# Designing a minibinder against a SnoaL-like domain-containing protein

The target is a bacterial SnoaL-like domain-containing protein.

Target sequence: MQKNDNATQVINQMFKAFKTGNTSELLKTISEDSLWIYKGPEELPYTGEYKGKKGVESFITGISAYVEVLDFQIFKIVSDGETVFVSGLEKQRIKSNDKILEQKWVQIYTVKDGLITSMEEFADTAYALELFQSKAQHS

Starting binder: LTEEEKKRAKEYQKEFDEKFIKNPEERKKNGGLSLPEQLEKFLKEKGYDEEEVSELIFYLAANN

Co-folded model of the target and the binder:
Amino acid sequence: MQKNDNATQVINQMFKAFKTGNTSELLKTISEDSLWIYKGPEELPYTGEYKGKKGVESFITGISAYVEVLDFQIFKIVSDGETVFVSGLEKQRIKSNDKILEQKWVQIYTVKDGLITSMEEFADTAYALELFQSKAQHS
Amino acid sequence: LTEEEKKRAKEYQKEFDEKFIKNPEERKKNGGLSLPEQLEKFLKEKGYDEEEVSELIFYLAANN
Repeated sequence: MQKNDNATQVINQMFKAFKTGNTSELLKTISEDSLWIYKGPEELPYTGEYKGKKGVESFITGISAYVEVLDFQIFKIVSDGETVFVSGLEKQRIKSNDKILEQKWVQIYTVKDGLITSMEEFADTAYALELFQSKAQHS
Repeated sequence: LTEEEKKRAKEYQKEFDEKFIKNPEERKKNGGLSLPEQLEKFLKEKGYDEEEVSELIFYLAANN
């Protein structure tokens, strides 16, 4: 039994590269036909599907453009075969209105042949949308 | 990225935010570009190629 299998190692590689800003190492973990999905209402600016290595880059560009990342924590990584579940916390300042979004999230990855082929992210998107649409001094 | 490049990336992000987040008139001048597209264009105008822009953006997304 191999607890720390190839799928978990690939996800750890990807997160390490993300945290260090190492684009080439991060993209080495992503398959050419990967599909990353952030599920949510269309009014939330980063909702959608992000295809391939370019899609992953676009998803990350949105983070830098819409929010200031104040905290990003990974709580648990649990694998079952090719599927890897990751839970964590994000804390972000929304640049447009200075609201602070703090929430837990879950990401579900599929890893095949040493490469990430899919990611789906789930969070409280109703809460996120409410904050994105708020005014700085809500009355 | 080197420590100098990291510092410059944060300085450019502050300049971008001042120019486009805090200044709605400048945002209107960019027409149909989304805010992420504006950030990429802004960094390219600083002289970075596509690969360098990607490295800067990844760093900023993880280390703001």

Every structure here is predicted, and every verdict on binding is computed from those structures rather than measured.

## 1. D17E, S54F, M58 in place of F58

With D17E, S54F and F58M, the modelled interaction gains strength over the starting binder, which has no reliable placement. On binder helix 4, F54 lies against target T23, L26, E57 and I60, and M58 against target F18, G21, T23, L26 and I60. On helix 1, E17 forms a salt bridge with target R93. Hydrophobic burial and charge pairing may both help. This design becomes the incumbent, the base for changes until a variant beats it.

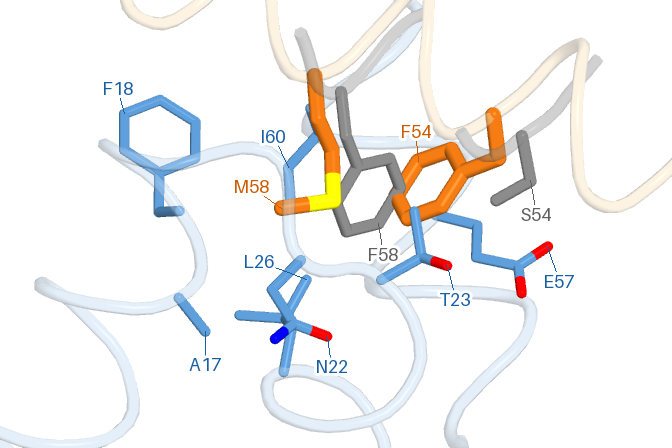
F58M and S54F beside target F18, T23, L26 and I60, with old side chains gray, new ones orange and target residues blue. Only one of the repeated predictions is pictured each time, with dashes for its possible hydrogen bonds; the description keeps to bonds found in a majority of the models.

## 2. K22N, L39K, F54N

K22N, L39K and F54N are predicted to reduce affinity sharply. No convincing complex forms. In the incumbent, binder K22 pairs with target D98, L39 rests on target S64 and A65, and F54 covers target L26 and I60. The polar replacements probably sacrifice both charge pairing and burial.

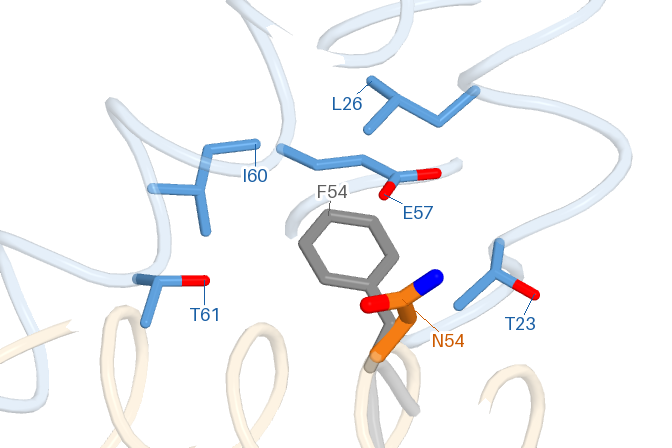
F54N overlaid on the incumbent's pose, near target T23, L26 and I60.

## 3. F54D, E55H, N63M

F54D, E55H and N63M amount to a major predicted setback. The binder's placement becomes uncertain. D54 would put a negative charge beside hydrophobic residues and target E57, a likely mismatch. Binder E55's contact with target T23 may also matter, while N63 only grazes target V69 in the incumbent.

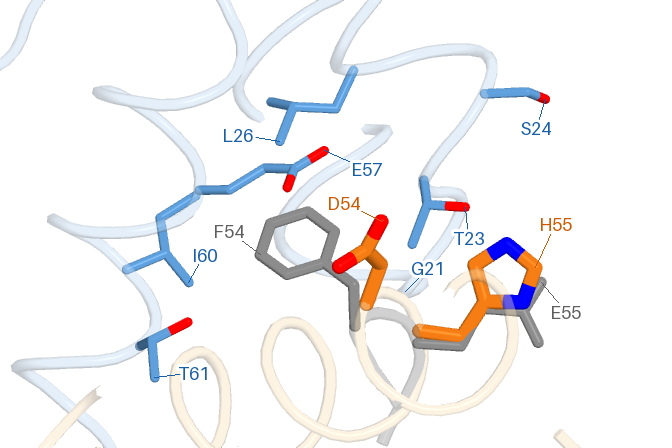
F54D and E55H overlaid on the incumbent's pose, near target T23, L26 and E57.

## 4. I21M, L35A, A61G

I21M, L35A and A61G are expected to weaken binding greatly. In the incumbent, I21 meets target K95 and S96, L35 meets target A65 and Y66, and A61 tucks against target F18 and I63. The variant has no dependable pose, perhaps because smaller side chains leave gaps and glycine loosens helix 4.

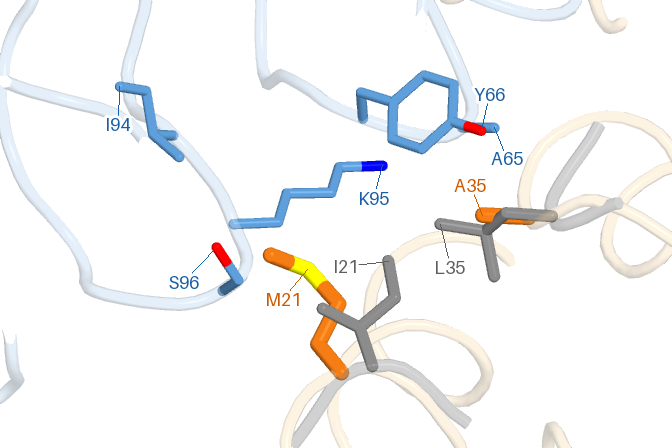
I21M and L35A overlaid on the incumbent's pose, near target A65, Y66, K95 and S96.

## 5. E17D, K22R, A62L

Relative to the incumbent, E17D, K22R and A62L greatly weaken the computed association. Charges are conserved, yet no clear docking remains. The salt bridges to target R93 and D98 may depend on side-chain geometry, or leucine may fit poorly where binder A62 meets target F18 and K19.

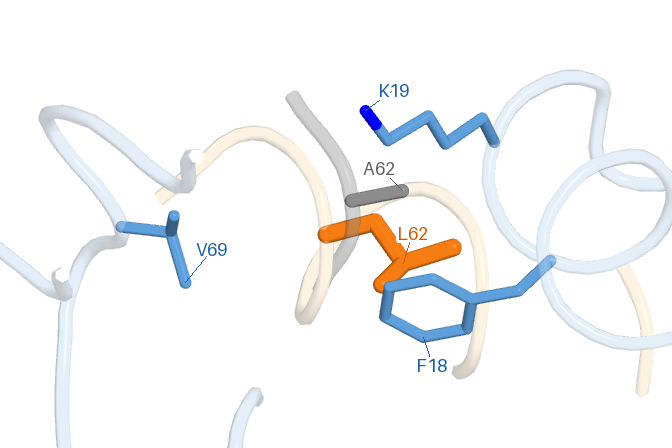
A62L overlaid on the incumbent's pose, near target F18, K19 and V69.

## 6. Q13D, E17D, R27N

For Q13D, E17D and R27N, predicted affinity declines steeply. The complex becomes uncertain. In the incumbent, Q13 hydrogen-bonds to target K95 and E17 pairs with target R93, so shortening both may loosen helix 1's hold. Binder R27, on helix 2, has no stable contact to lose.

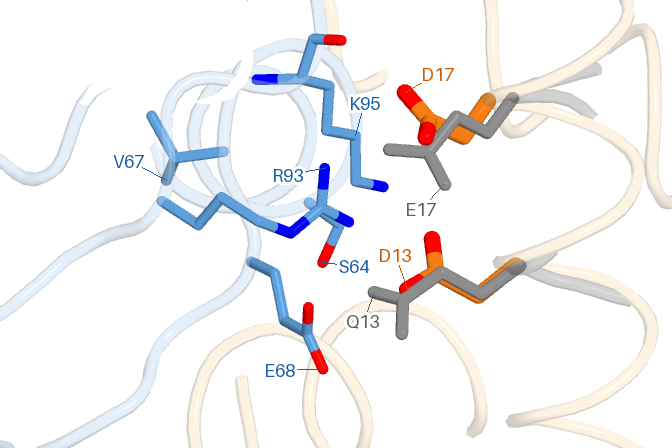
E17D and Q13D overlaid on the incumbent's pose, near target R93 and K95.

## 7. P36A

The P36A variant's modelled interaction loses much of its strength. Binder P36, on helix 3, nestles among target T61, G62, A65 and Y66, and this change alone leaves no trustworthy pose. Proline's ring probably supplies both a close fit and backbone rigidity that alanine lacks.

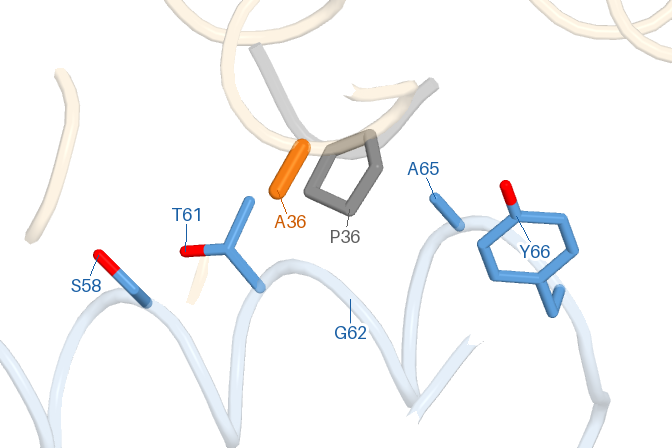
P36A beside target T61, G62, A65 and Y66.

## 8. E40K

E40K is predicted to enhance affinity, and it is kept. On binder helix 3, E40 makes no lasting contact, whereas K40 leans on target T61. No salt bridge appears, so the benefit may come from lysine's long hydrocarbon stem.

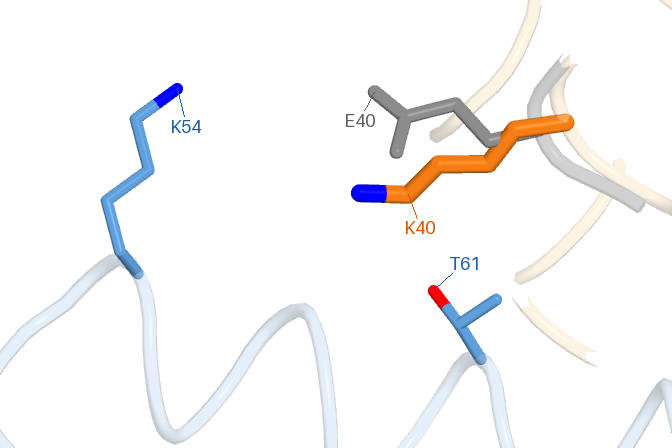
E40K beside target K54 and T61.

## 9. I21V, I57V, A62Q

I21V, I57V and A62Q bring a predicted improvement, and all carry forward. The valines preserve existing contacts: V21 with target K95 and S96, and V57 with target I60, T61 and S64. Binder loop residue Q62 hydrogen-bonds to the backbone of target F18, replacing alanine's backbone bond to target K19. Binder F54 also reaches target L27, and N63 meets target V69 and bonds to the backbone of target L70. The gain may reflect this overall settling.

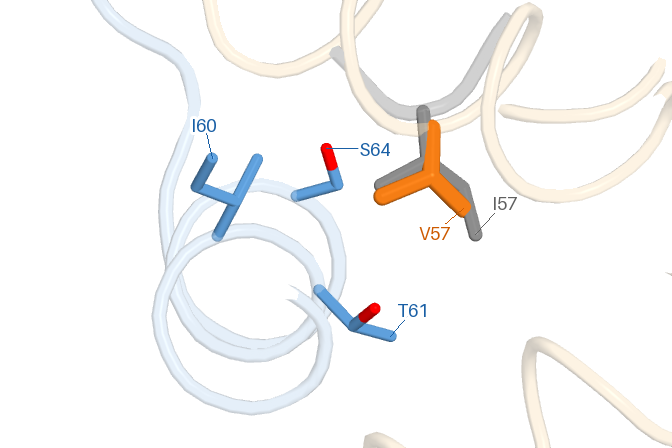
I57V beside target I60, T61 and S64.

## 10. E17Q, K40R, A61S

E17Q, K40R and A61S are expected to weaken binding severely. The binder adopts a different pose, with Q17 and R40 disengaged and S61's backbone bonding to target K104 instead of S64. Losing the charge that pairs with target R93 is one plausible cause.

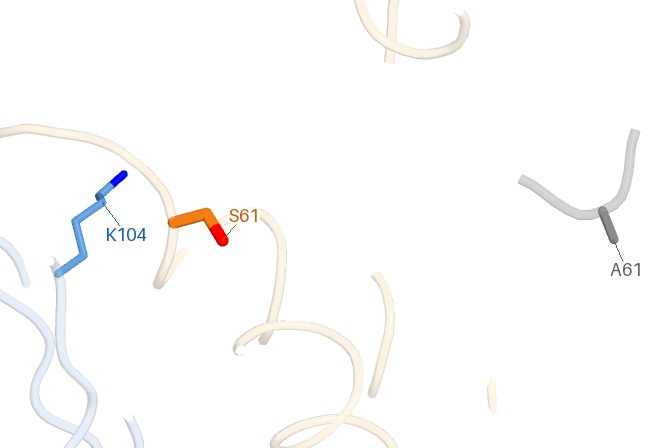
A61S near target K104, with the old binder overlaid on the new pose.

## 11. L39A, E50K, A61G

L39A, E50K and A61G leave the computed association far weaker. No reliable pose emerges. Binder E50, on helix 4, pairs with target K54 in the incumbent, so lysine could introduce repulsion despite nearby target E57. The other changes trim side chains that meet target S64, A65, F18 and I63.

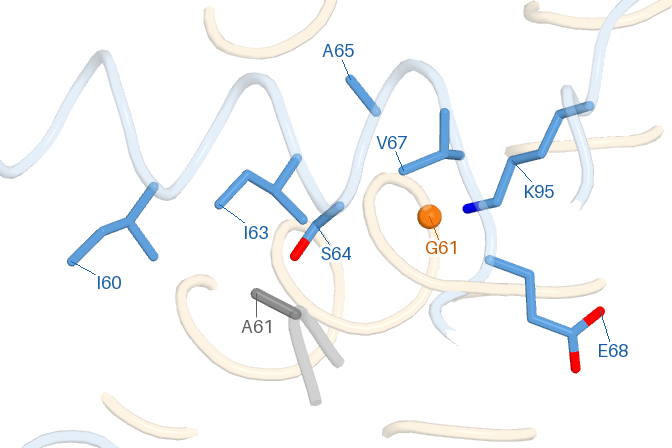
A61G overlaid on the incumbent's pose, near target I60, I63 and S64.

## 12. Q13N

With Q13N, predicted affinity falls far below the incumbent's. The shorter amide loses contact with target K95. Farther away, binder F54 loses target L26, and A61 loses target I63 and its bond to target S64. A small change on helix 1 apparently disturbs the seating of helix 4.

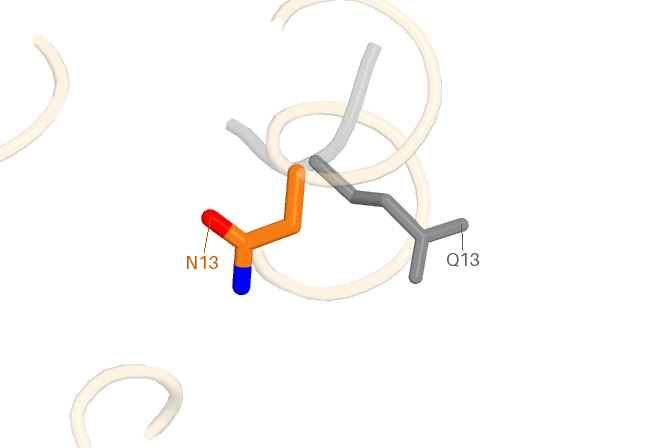
Q13N, with the old binder overlaid on the new pose and no target residue close enough to draw.

## 13. E50Q, A61S, Q62I

With E50Q, A61S and Q62I, the modelled interaction loses a great deal of strength. Q50 gives up the salt bridge to target K54, and I62 the hydrogen bond to target F18's backbone. S61 gains hydrogen bonds to target I60 and S64 but loses contact with target I63. New hydrogen bonds need not repay lost charge pairing and packing.

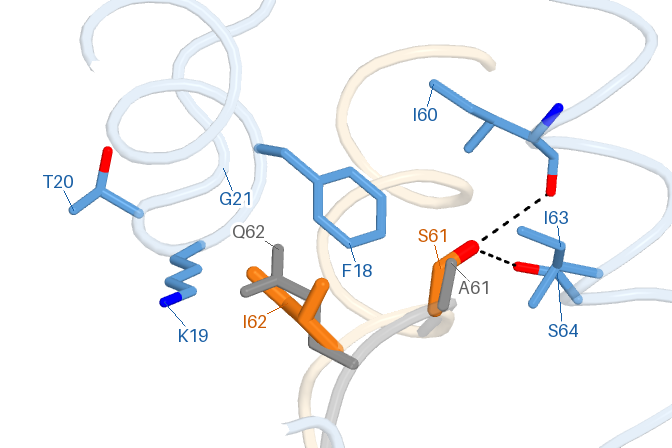
A61S and Q62I beside target F18, K19, I60, I63 and S64.

## 14. Q13N, L39M

Q13N with L39M is predicted to enhance affinity, giving a new incumbent. M39 touches target S64 and A65 as leucine does, N13 now hydrogen-bonds to target K95, and binder F16 reaches target A65, though N63 loses target V69. Only L39M separates this variant from step 12, so methionine makes the difference when N13 is present, perhaps because its flexibility lets helix 1 settle.

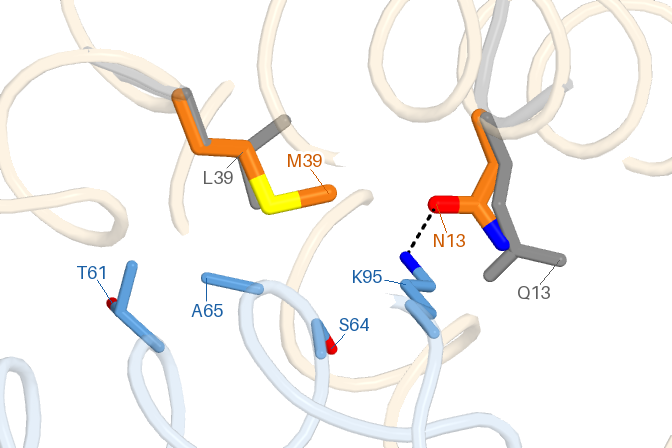
L39M and Q13N beside target S64, A65 and K95.

## 15. K22N, L35I

K22N and L35I are a large predicted setback. The binder has no credible placement. Neutral N22 cannot form a salt bridge with target D98, and β-branched isoleucine may fit against target Y66 less well than leucine. Their effects cannot be separated.

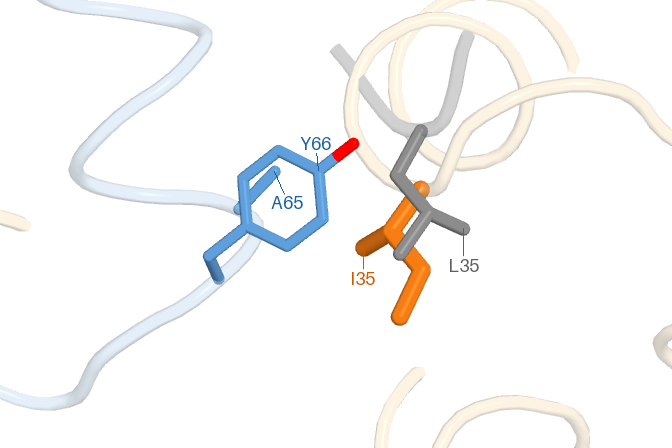
L35I beside target A65 and Y66.

## 16. E17D, P36V, Q62Y

E17D, P36V and Q62Y are expected to weaken binding substantially. D17 retains the salt bridge to target R93, so aspartate can reach it. V36 loses target G62 and A65, while Y62 gains target F72 but forfeits the bond to target F18's backbone. Binder E50 also loses its salt bridge to target K54. Poorer fit at position 36 would agree with step 7.

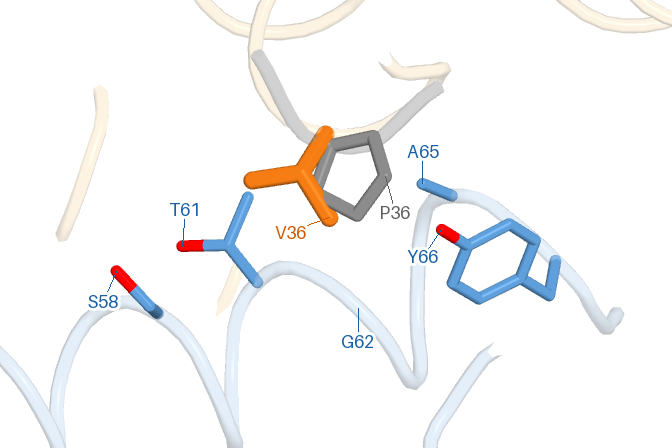
P36V beside target T61, G62, A65 and Y66.

## What the predictions favor

The best design comes from step 14 and is predicted to bind far better than the start. It carries Q13N, D17E, I21V, L39M, E40K, S54F, I57V, F58M and A62Q.

Final binder: LTEEEKKRAKEYNKEFEEKFVKNPEERKKNGGLSLPEQMKKFLKEKGYDEEEVFELVMYLAQNN

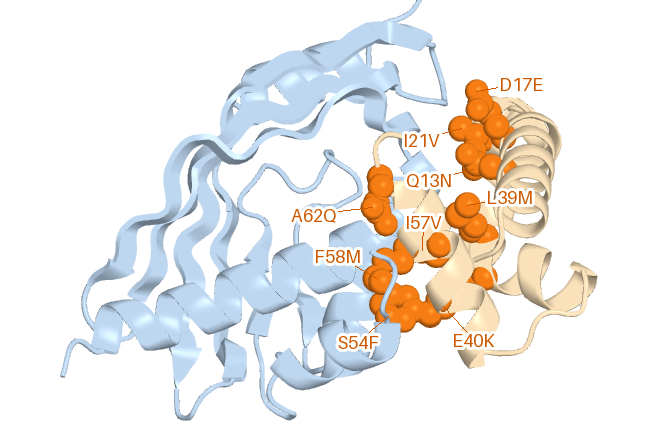
The final complex, with the target pale blue, the binder pale orange and side chains that differ from the start as orange spheres.

The predictions favor a nonpolar face on binder helix 4: large F54 and M58 with smaller V57 and A61, covering the patch around target F18, L26, I60 and I63. Just beyond it, Q62 and N63 offer amides to the target's backbone.

Helix 3 does best with L35, P36, M39 and K40 along target T61 to Y66, and single changes directly support P36 and K40. Around these surfaces, binder E17, K22 and E50 pair with target R93, D98 and K54, respectively.

The predictions argue against replacing P36, or shortening Q13 without M39. They also disfavor polar residues at 54, glycine or serine at 61, and removing the paired charges, although those warnings rest on changes made in combination.